A binder to this site on the Rrf2 family transcriptional regulator from Candidatus Beckwithbacteria faces a mixed surface. Leucine, alanine and glycine lie among lysines and an arginine, mostly on helices, so covering the nonpolar groups means approaching charges that are costly to shield from water.

Target sequence: MLKISREADLGLLLMAELCSKKSLSLFEWTREKKLPYRFLSKIAGKLKLAGLIKSREGREGGYWLNKKVTVGQIFKAIEGEKGVVACLQGQPCIAKKFCQQRKILFKLNQTLEKQLNQMRLEDLCH

Starting nanobody sequence: QVQLVESGGGSAQPGGSLRLSCAVSGSGITKGPMGWFRQAPGKQRELVARINLFFGETNYADSVKGRFTISRDNGWNTVYLQSNSLKPEDSAVYYCNVDAFDLDRIRLYEYWGQGTQVTVSS

In silico complex, binder last:
Amino acid sequence: MLKISREADLGLLLMAELCSKKSLSLFEWTREKKLPYRFLSKIAGKLKLAGLIKSREGREGGYWLNKKVTVGQIFKAIEGEKGVVACLQGQPCIAKKFCQQRKILFKLNQTLEKQLNQMRLEDLCH
Amino acid sequence: QVQLVESGGGSAQPGGSLRLSCAVSGSGITKGPMGWFRQAPGKQRELVARINLFFGETNYADSVKGRFTISRDNGWNTVYLQSNSLKPEDSAVYYCNVDAFDLDRIRLYEYWGQGTQVTVSS
């Protein structure tokens, strides 16, 4: 069974919240929803580094979307070079020795990335 | 403790080519936008080319479009600048630059190489 990492799951939750709000205090939102503030701060840093969100310090600060994004972009910003299929990204993988299995896993990863890059964040705001 | 190792600078004739490389290493960081700036004597440092390591999106100064190509390796550890059709006005010190996120400090940092000279004879 393919699984989404905890980091990617929480990253998608954050991005969906930002889509439905003008701006977001990460501290207040995580406190209200009983979410892990420091872990989400790391996720927000990755999303900001990738250019998907912006932030401003101070009382009227917070985080907000920088542009329209897809789910694929969100996952890429969080997972980086690892990709969706872990064994293609240097995780322990038996398929390393078998050419046909590696081709199947590469195709699977390409297909998933293509589909995820077609999934717009705005479809999750509701 | 991010380290930037630049290579590939030197001299060229007008119309010639050089390939610059910048290798980036460090633990506990996420690497993001990366690229090249340059500074000629008496001028301000200017962007040459930049690549978003996440998405492969590139951005070029107008003065180098069509002549320079930025690329990355599959491991996101090295960025290349293929500099073709060199002109005397391309002579400058070229600086590698990377934006990175420090996972432990939860902070964005900007890192710079020491620079490499590119000289195109007039």
């Amino acid at each position: 069974m393919l699984k989404i990492s905890r980091e990617a799951d929480l990253g998608l939750l954050l991005m969906a919240e930002l889509c439905s709000k003008k701006s977001l205090s990460l501290f207040e939102w995580t406190r209200e929803k009983k979410l892990p503030y420091r872990f989400l701060s790391k996720i927000a840093g990755k999303l900001k580094l990738a250019g998907l969100i912006k932030s401003r310090e101070g009382r009227e600060g917070g985080y907000w979307l920088n542009k329209k994004v897809t789910v694929g972009q969100i996952f890429k910003a969080i997972e980086g070079e690892k990709g969706v299929v872990a064994c293609l990204q240097g995780q322990p993988c038996i398929a390393k020795k078998f050419c046909q299995q590696r081709k199947i896993l590469f195709k699977l990863n390409q297909t998933l990335e293509k589909q995820l890059n077609q999934m717009r964040l705005e479809d999750l705001c509701h | 403790q991010v380290q930037l190792v630049e290579s590939g600078g030197g001299s060229a004739q007008p119309g010639g080519s050089l390939r610059l490389s910048c290798a980036v290493s460090g633990s506990g960081i996420t690497k993001g936008p990366m690229g090249w700036f340059r500074q000629a004597p008496g001028k301000q440092r200017e962007l040459v080319a930049r690549i978003n390591l996440f998405f492969g999106e590139t951005n070029y100064a107008d003065s180098v479009k069509g002549r320079f190509t930025i690329s990355r390796d599959n491991g996101w550890n090295t960025v290349y600048l293929q500099s073709n059709s060199l002109k005397p006005e391309d002579s400058a010190v070229y600086y590698c630059n990377v934006d990175a996120f420090d996972l432990d400090r939860i902070r964005l940092y900007e890192y710079w190489g020491q620079g490499t000279q590119v000289t195109v004879s007039s």

All structures and outcomes here come from computation, not experiment. Numbering is sequential along each chain, with no antibody scheme. Target L49 lies between the binder's three loops, CDR1, CDR2 and CDR3. Each mutant carries replacements in the binder and is compared with the parent, the best design so far, which changes only where stated.

The first mutant combines G to D at position 32, P to G at position 33 and L to V at position 108. In CDR1, G32 grazes target L49 and P33 rests against it, while L108 in CDR3 covers target K48 and L49. In the model, this variant looks like a far worse binder than the parent. It has no reliable placement on the target, perhaps because a charge arrives beside the leucine as nonpolar surface is removed.

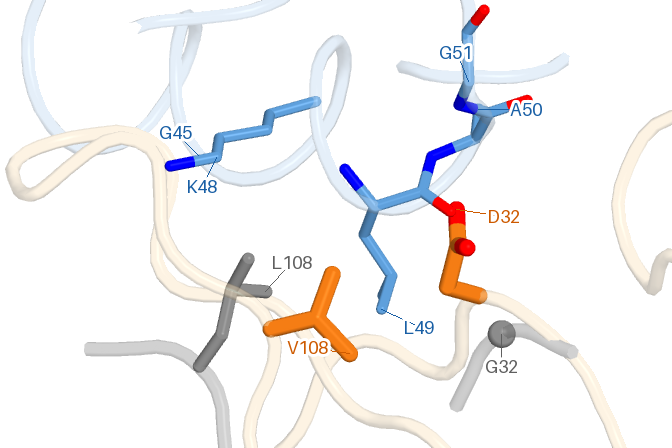
L to V at position 108 and G to D at position 32 are overlaid on the parent's pose near target K48 and L49, with old side chains gray, new ones orange and target residues blue. Here and below, any dashes link polar atoms that lie close in one sampled model; the text follows the consensus of the predictions, so the two can differ.

The next replacement is G to A at position 32 alone, where the glycine only brushes target L49. The predicted interface is much less stable. No dependable binding geometry emerges, suggesting that the loop lacks room for a methyl group or needs a backbone conformation peculiar to glycine.

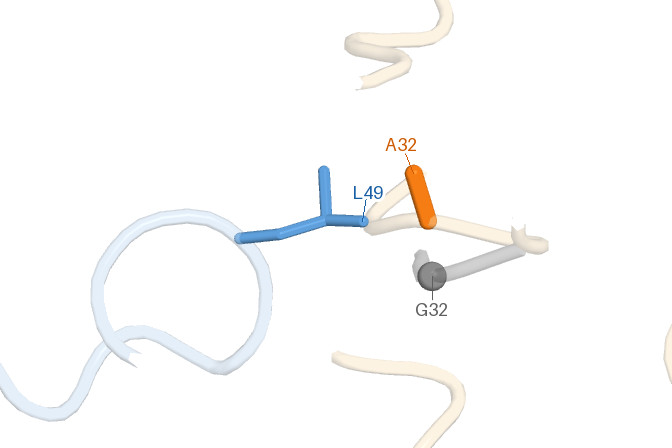
G to A at position 32 is shown beside target L49.

Another mutant carries T to S at position 30, F to L at position 55 and F to I at position 101. On the target, T30 contacts L49, F55 spans A50, L52, Q73 and K76, and F101 meets K42 and G45. The replacements are predicted to make the nanobody a far poorer binder. Its position becomes uncertain. All three side chains shrink, so lost packing is a possible cause.

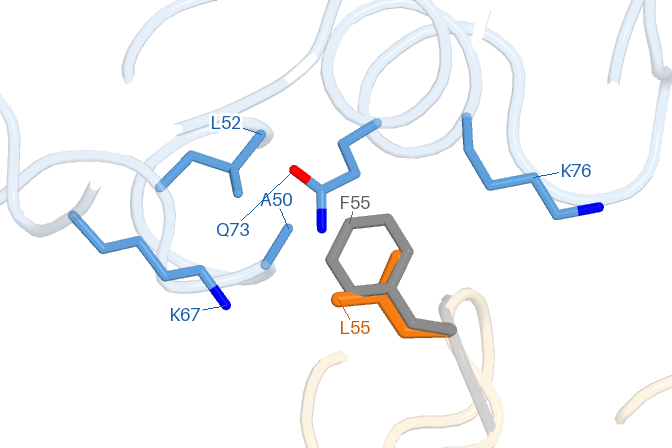
F to L at position 55 is overlaid on the parent's pose near target A50, L52, Q73 and K76.

T to I at position 30, G to A at position 32 and F to G at position 101 alter two neighbors of target L49 and the ring against target K42 and G45. The mutant shows a large loss of predicted affinity. No convincing complex forms, and A32, already damaging alone, may be enough to explain this.

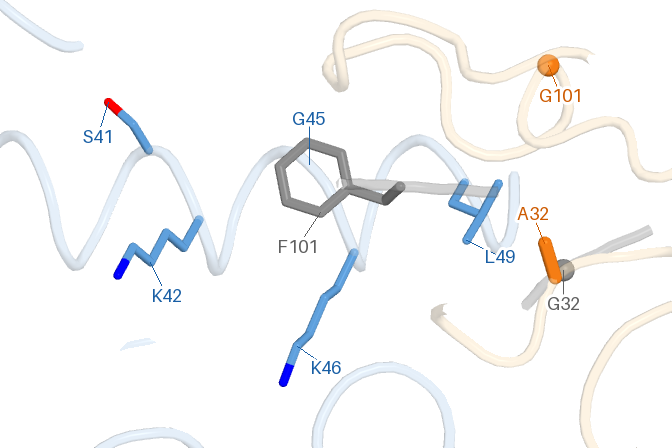
F to G at position 101 and G to A at position 32 are overlaid on the parent's pose near target K42, G45 and L49.

In CDR3, D to E at position 99 accompanies L to I at position 108. D99 skims target L49, and L108 lies against target K48 and L49. This variant looks like a better binder in the model and becomes the parent. The new residues keep the same partners, so the contacts do not explain the gain or assign it to either replacement.

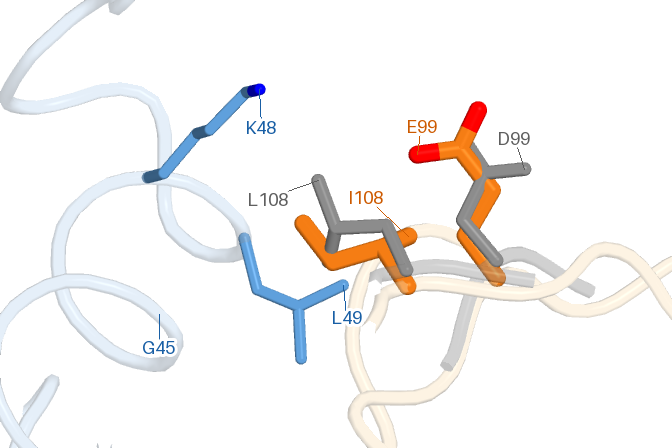
L to I at position 108 and D to E at position 99 appear with target G45, K48 and L49.

P to N at position 33 is paired with N to Y at position 52. P33 touches target L49, and N52 in CDR2 hydrogen-bonds to the backbone of target A50. The modelled interface is far less stable. The binder has no settled position, possibly because tyrosine is too large to reproduce the short amide's hydrogen bond.

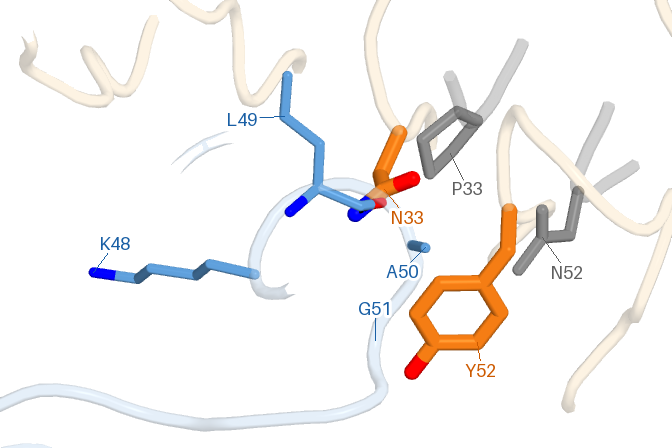
N to Y at position 52 and P to N at position 33 appear near target L49 and A50.

The next mutant has L to I at position 103, I to D at position 106 and I to P at position 108. On the target, L103 grazes K42 and K46, I106 contacts S41 and K42, and I108 covers K48 and L49. Together the replacements are expected to make a far poorer binder. The model cannot place it reliably. Aspartate may forfeit nonpolar packing despite the nearby lysine, and proline may distort CDR3.

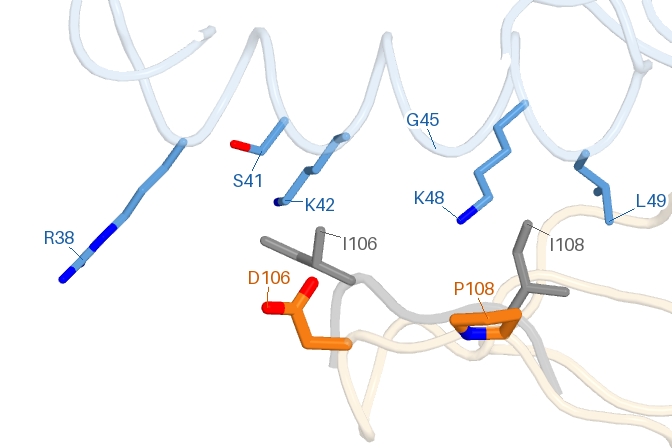
I to D at position 106 and I to P at position 108 are overlaid on the parent's pose near target S41, K42, K48 and L49.

I to W at position 106 changes only the residue against target S41 and K42. Computed affinity falls sharply relative to the parent. No trustworthy bound arrangement remains, which suggests that the indole is too bulky for this stretch of helix.

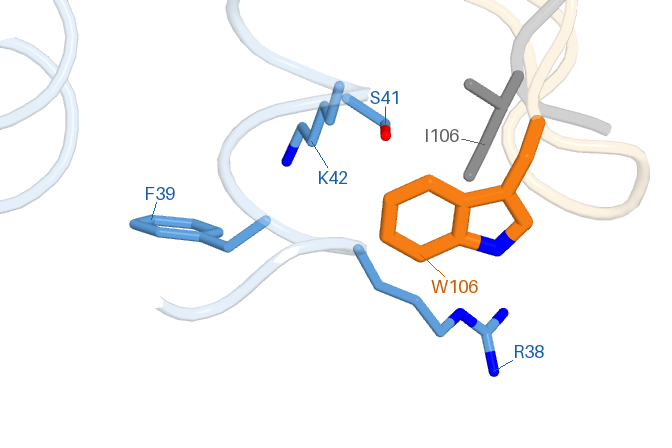
I to W at position 106 is shown with target R38, S41 and K42.

K to E at position 31 and F to Y at position 54 come with the reversion E to D at position 99. K31 and E99 lightly touch target L49, while F54 sits on target L49, A50 and A77. The modelled variant looks like a much worse binder. Its contacts cannot be assigned. A hydroxyl on the nonpolar patch could be costly, though its effect is not isolated.

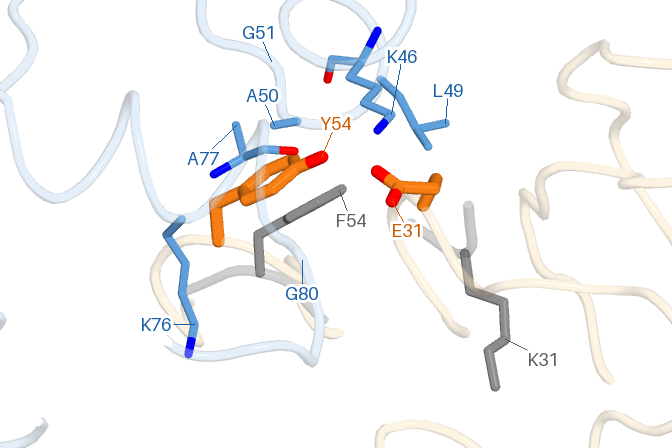
F to Y at position 54 and K to E at position 31 are overlaid on the parent's pose near target L49, A50 and A77.

T to I at position 30, F to Y at position 101 and I to L at position 108 are tested together. On the target, T30 meets L49, F101 meets K42 and G45, and I108 meets K48 and L49. The interface is predicted to be far less stable. The complex is poorly defined, and since the starting design accommodates L108, suspicion falls mainly on the other two replacements.

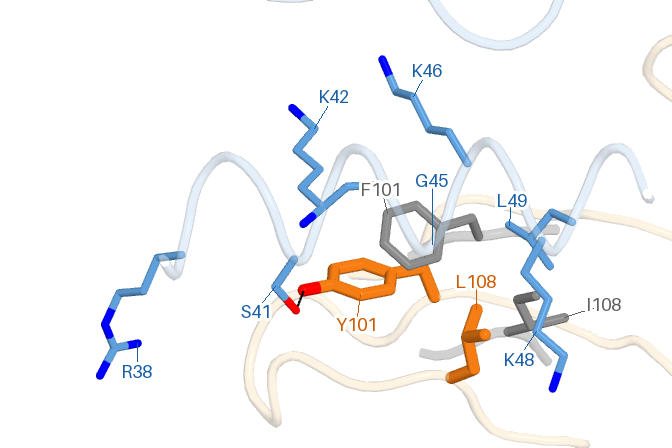
F to Y at position 101 and I to L at position 108 appear with target K42, G45, K48 and L49.

F to L at position 101 exchanges the ring against target K42 and G45 for an aliphatic side chain. This replacement is predicted to make the nanobody a far better binder, and it enters the parent. L101 contacts target G45 and K46. The smaller side chain probably fits more closely where glycine leaves the helix surface open.

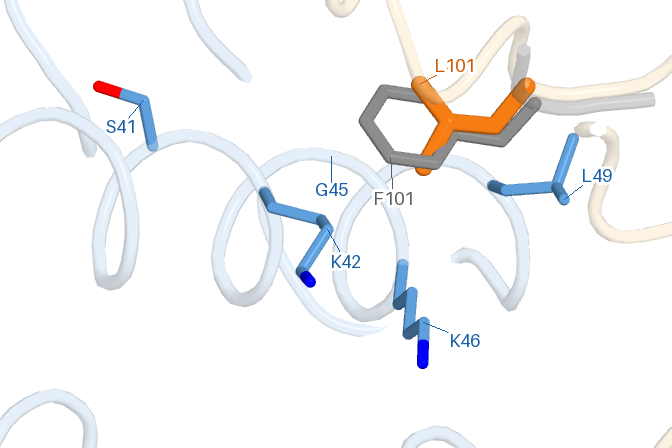
F to L at position 101 is shown with target K42, G45 and K46.

T to I at position 30 is now made alone, at the threonine touching target L49. The mutant shows a loss of predicted affinity. I30 reaches target K46 as well as L49, but the binder's framework residue W76 loses target K76 and G80. The larger branched side chain may shift the binder, trading contacts elsewhere for a local one.

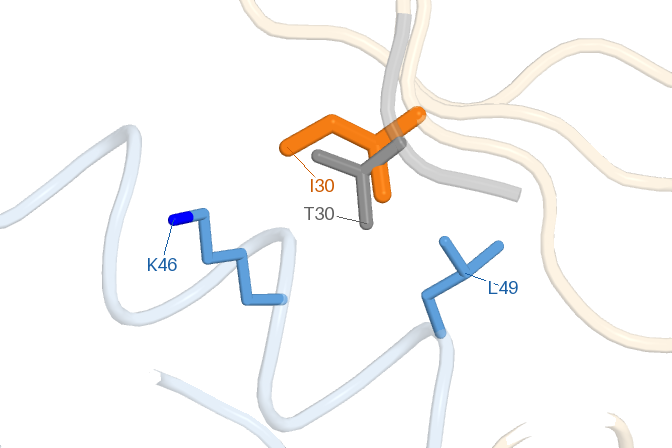
T to I at position 30 is shown with target K46 and L49.

Another mutant joins T to I at position 30 with K to V at position 31 and E to L at position 99. T30 rests on target L49, which the other two only brush. In the model it looks like a far worse binder. It finds no clear placement. The penalty exceeds that of I30 alone, implicating V31, L99 or the combination.

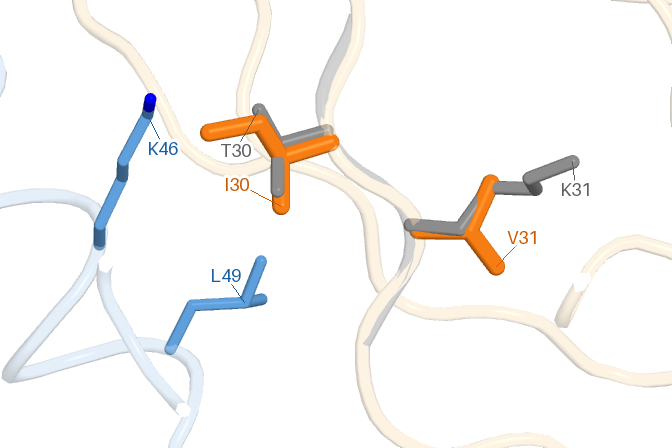
T to I at position 30 and K to V at position 31 are overlaid on the parent's pose near target K46 and L49.

Within CDR1, T to M at position 30 comes with K to V at position 31 and P to S at position 33. T30 and P33 lie against target L49, and K31 grazes it. The predicted interface is more stable, and all three replacements pass into the parent. M30 contacts target K46 and L49, V31 still skims L49, and S33 has no persistent partner. Target K76 gains contact with binder F54 and loses it with binder W76. Flexible methionine may fit where isoleucine does not, and removing a lysine may ease repulsion from this basic surface, but neither effect is isolated.

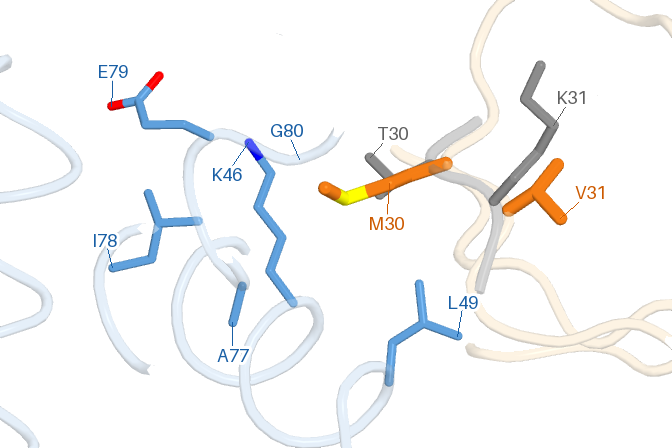
T to M at position 30 and K to V at position 31 appear with target K46, L49 and A77.

F to L at position 54 is combined with I to V at position 106. F54 now covers target L49, A50, K76 and A77, and I106 touches target R38, S41 and K42. The pair is expected to make a much poorer binder. L54 retains packing only with target A50 and hydrogen-bonds through backbone to target K76. V106 loses target R38, and binder W76 loses target G80 and E81. The hydrogen bond apparently cannot repay the lost packing.

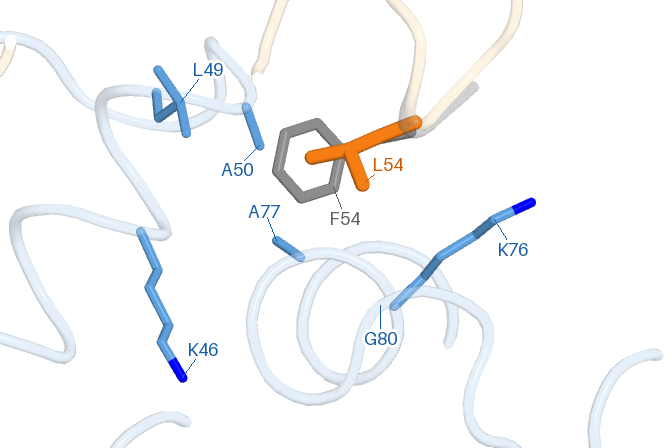
F to L at position 54 is shown with target L49, A50, K76 and A77.

M to R at position 30 and I to E at position 108 introduce charges where M30 meets target K46 and L49 and I108 meets target K48 and L49. Predicted affinity drops steeply. R30 keeps both partners and hydrogen-bonds to the backbone of target A77 and I78, but brings its positive charge close to K46. E108 forms a salt bridge with K48 and leaves L49. Binder L101 gains target L49, while L103 loses target K42. Repulsion and the cost of desolvating charges probably outweigh the new polar bonds.

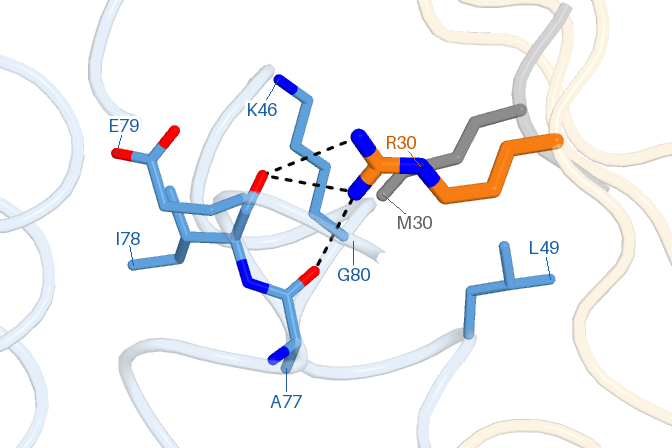
M to R at position 30 is shown with target K46, L49, A77 and I78.

V to L at position 31, G to M at position 32 and F to Q at position 54 alter two light contacts with target L49 and the ring over target L49, A50, K76 and A77. The computed variant looks like a far worse binder. Its binding geometry is unresolved, consistent with a need for glycine at position 32, a nonpolar ring at position 54, or both.

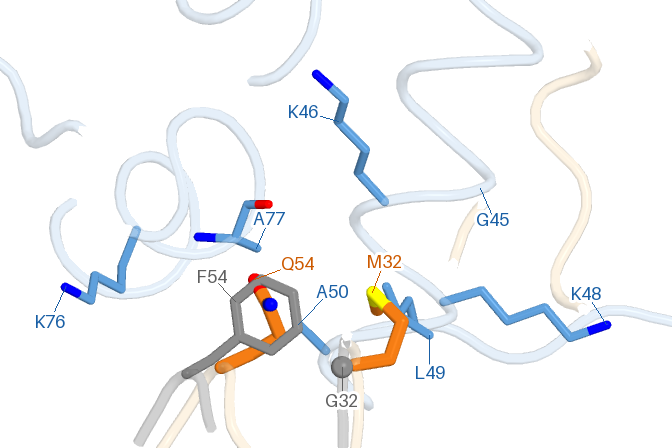
F to Q at position 54 and G to M at position 32 are overlaid on the parent's pose near target L49, A50, K76 and A77.

N to I at position 52 is made with F to G at position 54 and I to V at position 108. N52 bonds to the backbone of target A50, F54 covers the adjoining patch, and I108 contacts target K48 and L49. The modelled interface is much less stable. No credible complex results, plausibly because the hydrogen-bonding amide and the ring disappear together.

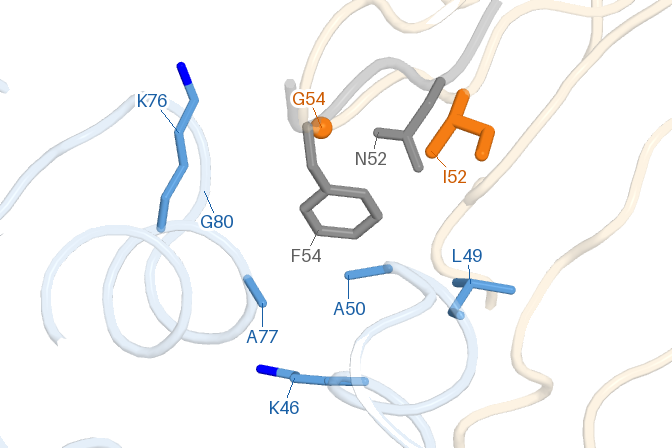
F to G at position 54 and N to I at position 52 appear with target L49, A50, K76 and A77.

The best design carries M30, V31, S33, E99, L101 and I108. Its interface is modelled with confidence, and it is predicted to bind far better than the starting nanobody.

Final sequence: QVQLVESGGGSAQPGGSLRLSCAVSGSGIMVGSMGWFRQAPGKQRELVARINLFFGETNYADSVKGRFTISRDNGWNTVYLQSNSLKPEDSAVYYCNVEALDLDRIRIYEYWGQGTQVTVSS

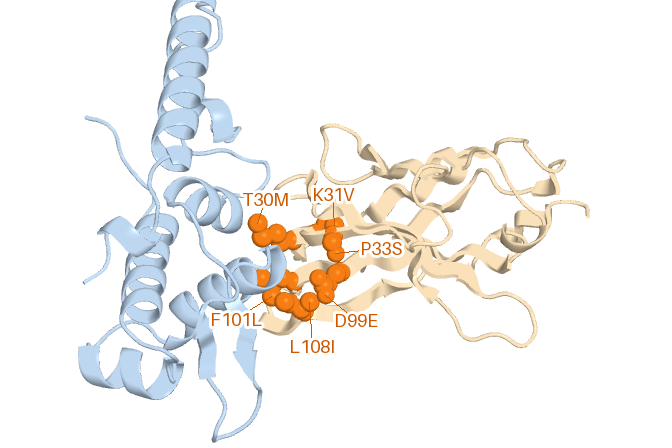
The whole final complex is shown with the target pale blue, the binder pale orange and the side chains that differ from the start as orange spheres.

The predictions favor nonpolar coverage of target L49 and its surroundings, including the flanking lysines, whose long hydrocarbon stems offer packing surface. In the binder, M30 and I108 meet L49, and the rings of F54 and F55 span target A50 and K76. Medium-sized aliphatic residues suit CDR3, with I106 against target R38, S41 and K42 and L101 over target G45 and K46. That leucine is the only gain traced to a single replacement. Framework W76 adds packing at target G80 and E81. Polar links run from binder N52 to the backbone of target A50, from binder D104 to target R38 through a backbone hydrogen bond, and from binder E57 to target K67 as a salt bridge.

Single replacements argue for keeping glycine at position 32 and avoiding tryptophan at 106 and isoleucine at 30. Less directly, the combined mutants disfavor losing the amide at 52, shrinking the rings at 54 and 55, making 54 more polar, or placing charges at 30, 106 and 108, even where a target lysine offers a salt bridge.